A methionine on a helix marks this site on a peptidase C39-like domain-containing protein. A glutamate sits about one turn away, and nearby lie an acidic loop, a pair of histidines and the N-terminal strand. The binder is a nanobody. Every structure and outcome here is predicted, and none is measured.

The target: MTTESNMFEFYNPNPYEKNVGDCTVRAISKALEQDWYRTYLGLCIEGAVRGDMPSANATWGAYLRRHGFRRDMAPEDMTVAEFAMGHPNGTYILALSGHVVCLQDGVIYDTWHSEHETVLYYWQKG

The starting nanobody: QVQLVESGGGLVQAGGSLRLSCTASGRTSSIYIMAWFRQAPGKEREFLATVSWSSGRTYYMDSVKGRFTISRDKGKNTVYLQMDSLKPEDTAVYYCTALDRGYTFRPYWGQGTQVTVSS

Structure prediction before any mutation:
């Protein structure tokens, strides 16, 4: 049995502790060290300016770009766990199929375990 | 839970080869990734390579790509690390890890096996 480093930490910044479709708000809140409301409103403004949904990839991507993130492709079929093991330092937003998570200093912050899922692309703090 | 037992470490001359083994026991049915790390004295643990349990797909860090080969034998619940063209810089304690879909926030770790490469 191992008791060493945790790869996952439960994190739900939703002030009502609800389980809703707010994974982009959640991940970005952790990545930017800002509260859920600020992220929510920031994405809403970004979406309104762009004429698109706050949850659209182009919208939350533009929000991240304004905050110094750059997008890159992940190696084919790399899991979240493998990505985390290979990136022990720094802040990343990982885009999965239908889900978004924050990786910070080798730890996944989310409300459920997605370590076995495939990373499609990621944003890294530049 | 899952217990990992490593073997195959030892003393070897630079340029030589060594094969490490790691056998998993216990609740192994949900393991999806096995990996190797190493830790040299005074350094942080360094990720080396992974193998997908189901598909056999592998990934390597650049520091070992081309010299080390990770593989697995599902029938023996064993992962291997074939280390070729060893250098003194490869001297470290080598650790096997396993990731389990049911308990993924803490990887399982072996106790480690010492590899020493003499110049």
């Amino acid at each position: 049995m191992t008791t060493e480093s945790n790869m996952f930490e439960f994190y739900n910044p939703n002030p009502y502790e609800k389980n809703v479709g707010d994974c982009t708000v959640r991940a970005i809140s952790k990545a930017l060290e800002q509260d859920w409301y600020r992220t929510y409103l920031g994405l809403c403004i970004e979406g309104a300016v762009r004429g698109d949904m706050p949850s659209a990839n182009a919208t939350w991507g533009a929000y991240l770009r304004r905050h110094g993130f750059r997008r890159d492709m992940a190696p084919e079929d790399m899991t979240v766990a493998e990505f985390a093991m290979g990136h022990p330092n720094g802040t990343y937003i990982l885009a999965l199929s239908g889900h978004v998570v924050c990786l910070q200093d080798g730890v996944i912050y989310d409300t459920w375990h997605s370590e076995h899922e495939t990373v499609l692309y990621y944003w890294q703090k530049g | 839970q899952v217990q990992l037992v490593e073997s195959g470490g030892g003393l070897v001359q630079a340029g030589g080869s060594l094969r490490l083994s790691c056998t998993a026991s216990g609740r192994t049915s949900s393991i999806y990734i096995m990996a190797w790390f190493r830790q040299a004295p005074g350094k942080e643990r360094e990720f080396l390579a992974t193998v997908s349990w189901s598909s056999g797909r592998t990934y390597y860090m650049d520091s070992v790509k081309g010299r080390f080969t990770i593989s697995r034998d599902k029938g023996k619940n064993t992962v291997y690390l074939q280390m070729d063209s060893l250098k003194p810089e490869d001297t470290a304690v080598y650790y096997c890890t396993a990731l389990d879909r049911g308990y993924t926030f803490r990887p399982y770790w072996g106790q480690g096996t010492q590899v020493t490469v003499s110049s």

Numbering runs sequentially along each chain, with no antibody scheme. Mutated residues are always the nanobody's, and the residues they touch are the target's. At the outset, framework F37 and F47 cover the target's M85, CDR2 meets its E82, and CDR3 reaches its strand and histidines. The best design so far serves as the parent sequence.

What do Y32->R and R106->T do? In CDR1, Y32 rests against target H116, while CDR3's R106 grazes E4, S5 and N6. Predicted binding is much weaker. The variant has no reliable pose, so there are no new contacts to read.

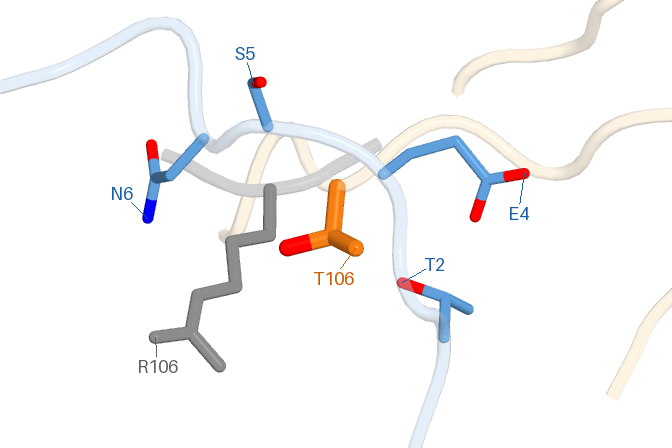
R106->T beside target E4, S5 and N6, with the old side chain gray, the new one orange and the target blue. Each close-up shows one of several predicted models, with close polar atoms joined by dashes; only those that persist from model to model count as bonds in the text.

How about Y32->P with R101->D, T104->A and Y108->F in CDR3? Y32 and R101 lean on target H116, T104 hydrogen-bonds to E115, and Y108 has no lasting partner. This variant scores far below the parent, with no dependable pose. Stripping several contacts from the histidine loop may be the cause.

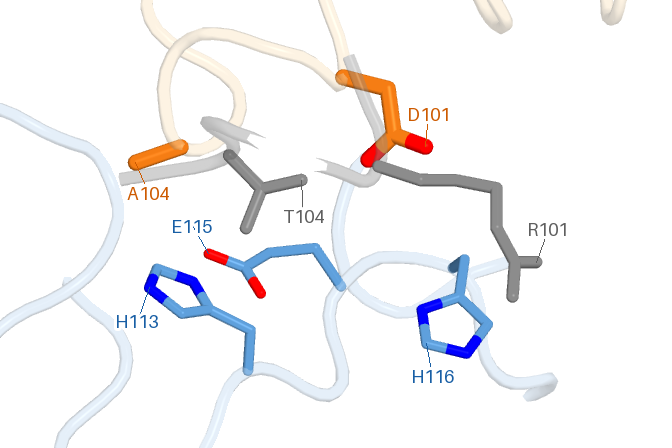
T104->A and R101->D near target H113, E115 and H116.

What follows from R57->H and Y59->R in CDR2, plus L99->Y and P107->Y in CDR3? R57 bonds to the backbone of target D77 and forms a salt bridge with E82. Y59 lies against P75 and M78, while L99 skims the helix and P107 the strand. Predicted binding is far weaker and the placement uncertain. Histidine, short and mostly neutral, may substitute poorly for arginine, though any of the four could matter.

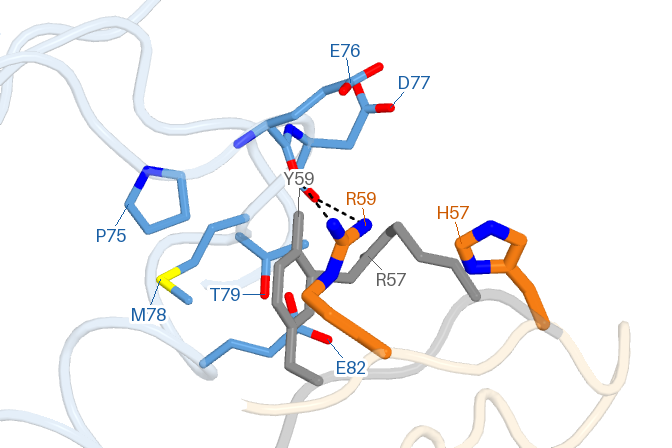
Y59->R and R57->H near target P75, D77, M78 and E82.

And I33->V with R57->G? CDR1's I33 presses on target E82, the salt-bridge partner of R57. The variant falls far below the parent and finds no convincing pose. Both side chains shrink, probably leaving E82 with less cover and no opposing charge.

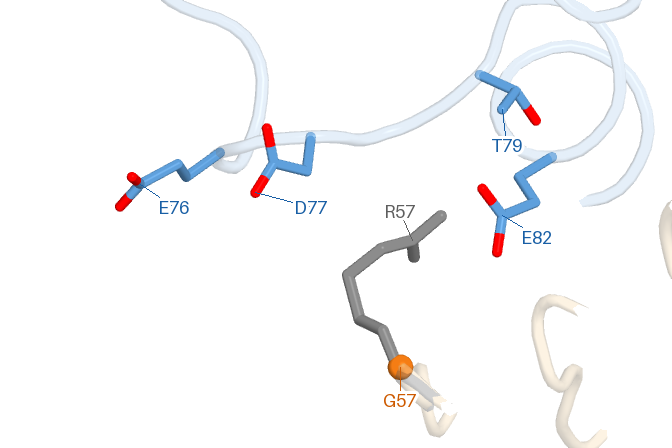
R57->G near target D77 and E82, with the variant laid onto the parent's pose.

What does Y32->R do alone, replacing the ring against target H116? Predicted binding is much weaker, again without a trustworthy pose. This mutation could therefore explain the first variant by itself. A flexible, charged chain may be a poor replacement for a flat aromatic surface.

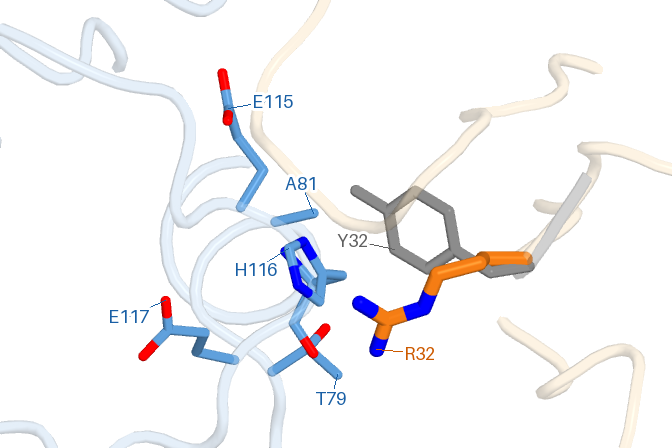
Y32->R near target A81 and H116, with the variant laid onto the parent's pose.

How do Y59->V and Y108->F fare? Y59 covers target P75 and M78, and Y108 makes no consistent contact. The pair scores far below the parent, with no settled placement. Valine's shorter reach is the likelier cause, although neither mutation is tested alone.

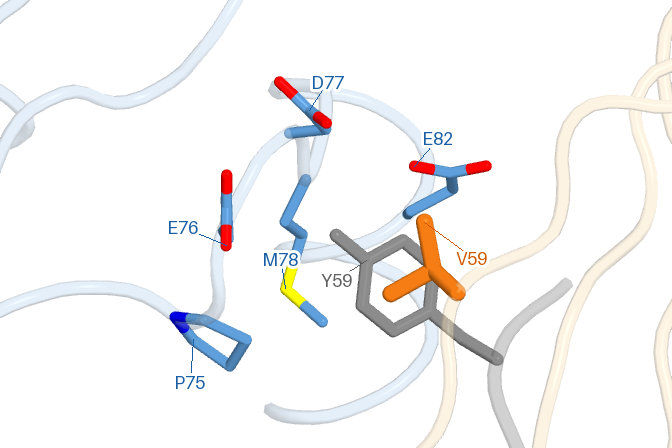
Y59->V near target P75 and M78.

What about P107->I, where proline only brushes target S5 and M7? Predicted binding is stronger, and this becomes the parent sequence. I107 makes a backbone hydrogen bond with S5 and nestles against M7 and M85. Isoleucine supplies the backbone NH that proline lacks, along with a greasy side chain suited to methionines, which plausibly explains the gain. Nearby, the binder's T104 trades its hydrogen bond to E115 for one to N6.

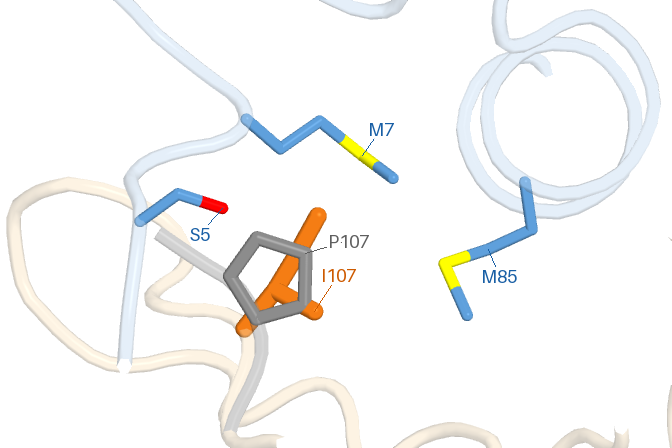
P107->I beside target S5, M7 and M85, with the old binder laid onto the new pose.

What comes of I33->L, R57->K, F105->W and I107->P together? I33 touches target A81 and E82, and R57 holds D77 and E82. CDR3's F105 lies on H113 and E115, and I107 pairs with S5. The variant scores about level with the parent, which stays. Proline forfeits the S5 bond, but K57 keeps the salt bridge, L33 reaches M85, and W105 adds A81 and a hydrogen bond to E115. Gains and losses may cancel.

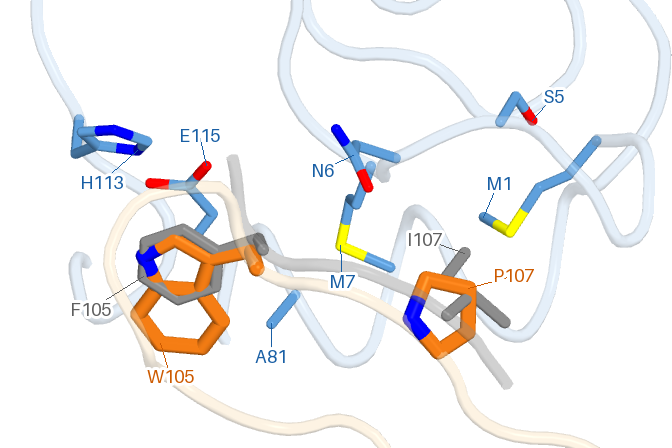
F105->W and I107->P among target S5, N6, M7, A81, H113 and E115.

What happens with S52->R and T104->N? CDR2's S52 hydrogen-bonds to target E82, while T104 bonds to N6 and the backbone of M7 and F8. This variant scores above the parent and replaces it. R52 forms a salt bridge with E82 and bonds to D77's backbone, jobs previously done by R57, which now bonds to E76's backbone. N104 keeps its backbone bonds and gains a hydrogen bond to H113. Another positive charge should suit this acidic patch, but either mutation could be responsible.

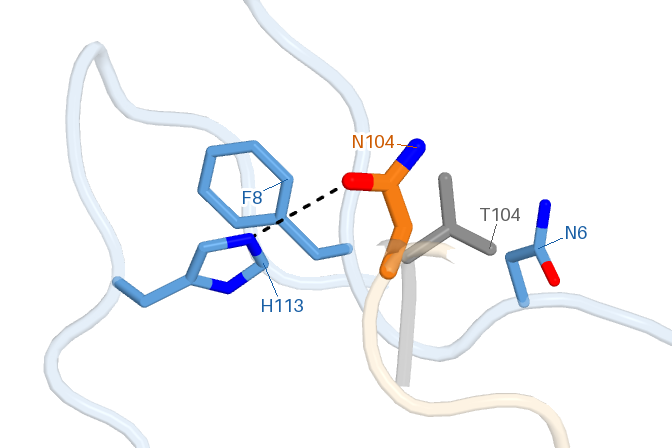
T104->N beside target N6, F8 and H113.

How does the new parent take I33->S and R57->L? I33 sits on target A81 and E82, and R57 bonds to E76's backbone. Predicted binding is far weaker. Both replacements make only glancing contact, and the binder's Y59 also loses its bond to E76. Serine is probably too small to cover the helix, and leucine's side chain cannot hydrogen-bond to the loop.

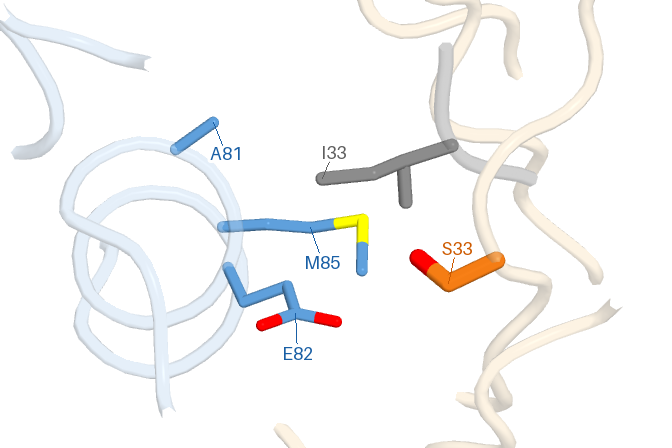
I33->S facing target A81, E82 and M85.

What about R57->K with I107->P, at the residues bonded to target E76 and S5? The variant scores below the parent. K57 merely brushes E76, proline loses the S5 bond, and the binder's R106 no longer rests along E4, S5 and N6. A loosened hold on the strand may be the cost.

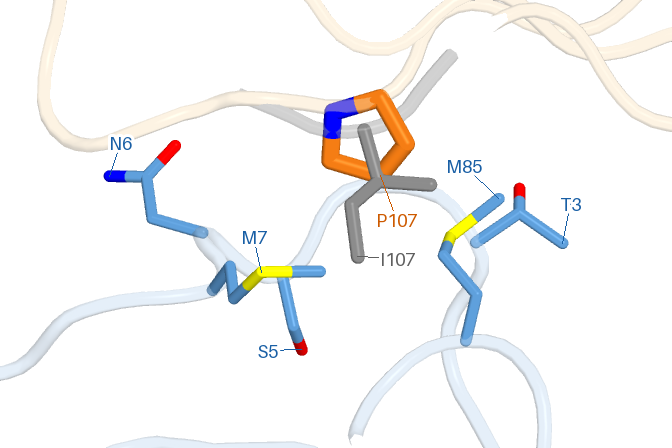
I107->P near target T3, S5 and M7.

And R57->K with F105->W? R57 holds target E76, while F105 lies on H113 and E115 and pairs with M7's backbone. Predicted binding is essentially unchanged, so the parent stays. K57 again hardly reaches E76, and W105 adds contact with A81. Lysine seems tolerable here, which points toward proline as the previous variant's problem.

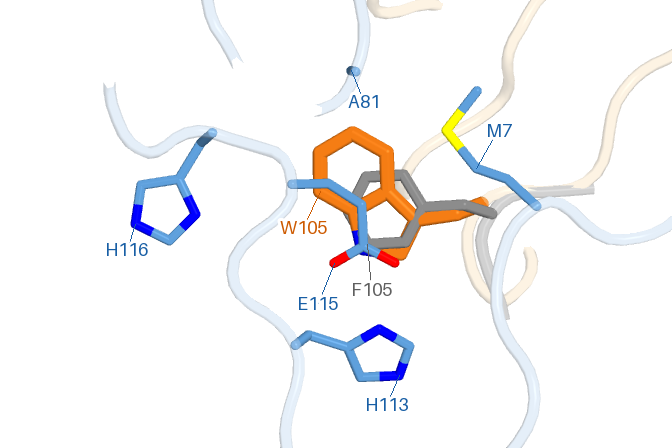
F105->W among target M7, A81, H113 and E115.

What is the effect of T50->F, R57->Q, Y59->R and I107->L? CDR2's T50 grazes target E82 and M85, R57 holds E76, and I107 pairs with S5. Y59 now touches P75, M78 and E82 and bonds to the backbone of E76, D77 and M78. Predicted binding is weaker. F50 meets E82 and L107 preserves the S5 bond, but Q57 loses steady contact and R59 makes none of tyrosine's hydrogen bonds. The lost grip on the acidic loop is the likeliest reason.

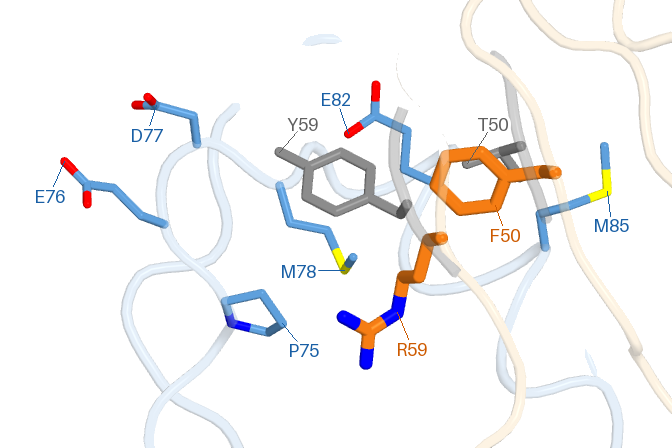
Y59->R and T50->F near target P75, E76, D77, M78, E82 and M85.

What does F105->W do by itself, against target H113 and E115? It scores about the same as the parent and is not kept. The larger ring adds A81 and a hydrogen bond to E115, while the binder's N104 loses contact with F8 and its packing on H113. The exchange appears to be even.

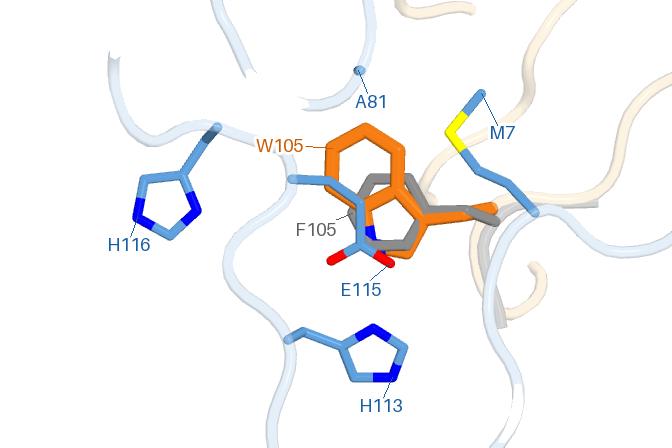
F105->W beside target A81, H113, E115 and H116.

How about T50->N, Y103->T, N104->M and Y108->Q? T50 skims the target's helix, CDR3's Y103 brushes N6, N104 bonds to M7, F8 and H113, and Y108 lies on T2 and E4. The variant scores far below the parent. N50 and T103 touch little, and Q108 bonds to E4. M104 sits against A81, E115 and H116 with none of asparagine's hydrogen bonds, suggesting that CDR3 has shifted unfavorably.

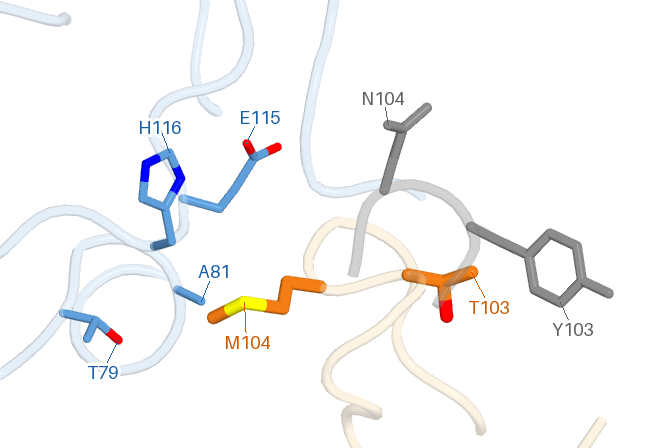
N104->M and Y103->T near target A81, E115 and H116, with the old binder laid onto the new pose.

What do I33->L, Y103->G, F105->W and R106->K yield? I33 covers target A81 and E82, and Y103 grazes N6. F105 contacts M7, H113 and E115, while R106 runs along the strand with a salt bridge to E4. Predicted binding is stronger, and the variant becomes the parent. L33 extends to M85, and K106 keeps the salt bridge. W105 gives up the M7 backbone bond but spans A81, H113, E115 and H116. G103 has no steady contact and may let the loop resettle. Tryptophan alone made little difference, and the contacts do not reveal which mutation deserves credit.

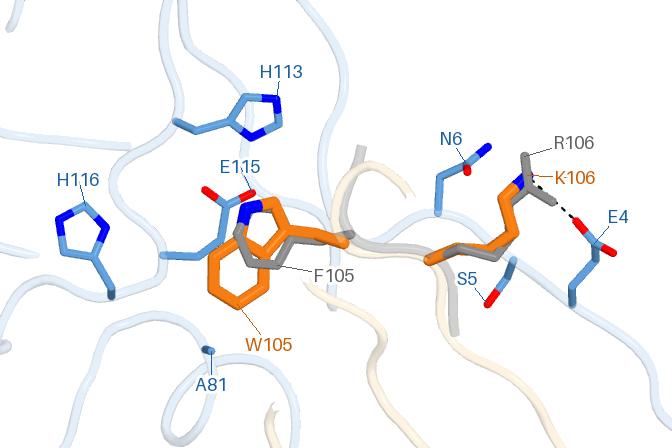
F105->W and R106->K among target E4, A81, H113, E115 and H116.

That variant is the best overall, scoring far above the start with a confidently predicted interface. It carries I33->L, S52->R, Y103->G, T104->N, F105->W, R106->K and P107->I.

Its sequence: QVQLVESGGGLVQAGGSLRLSCTASGRTSSIYLMAWFRQAPGKEREFLATVRWSSGRTYYMDSVKGRFTISRDKGKNTVYLQMDSLKPEDTAVYYCTALDRGGNWKIYWGQGTQVTVSS

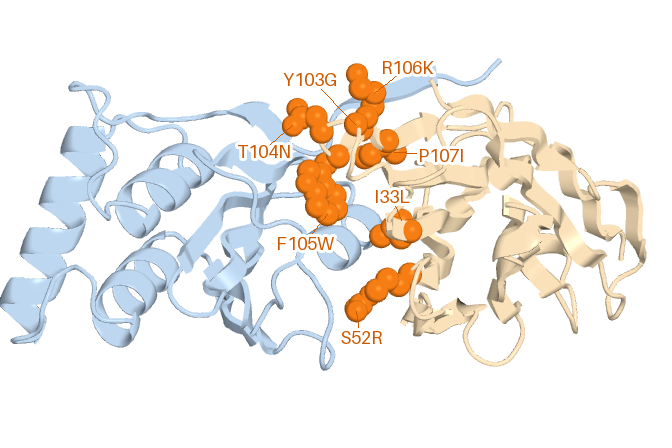
The final complex, target pale blue and binder pale orange, with side chains that differ from the start as orange spheres.

For this target, the predictions favor hydrophobic cover over M85, supplied by the binder's L33, F37, F47 and I107. Position 107 does best with an aliphatic side chain and a backbone NH free to pair with target S5, the clearest gain from a single mutation. The acidic residues favor positive partners: binder R52 for E82, R57 for D77, and lysine or arginine at 106 for E4. Tyrosines suit binder positions 32 and 59, beside the helix and the acidic loop. Toward target H113, the models favor asparagine at 104 and either phenylalanine or tryptophan at 105.

Arginine at 32 is best avoided, as is proline at 107. Shrinking 33, removing the charge at 57, replacing Y59, and putting alanine or methionine at 104 all accompany weaker predicted binding, though only in combination with other mutations.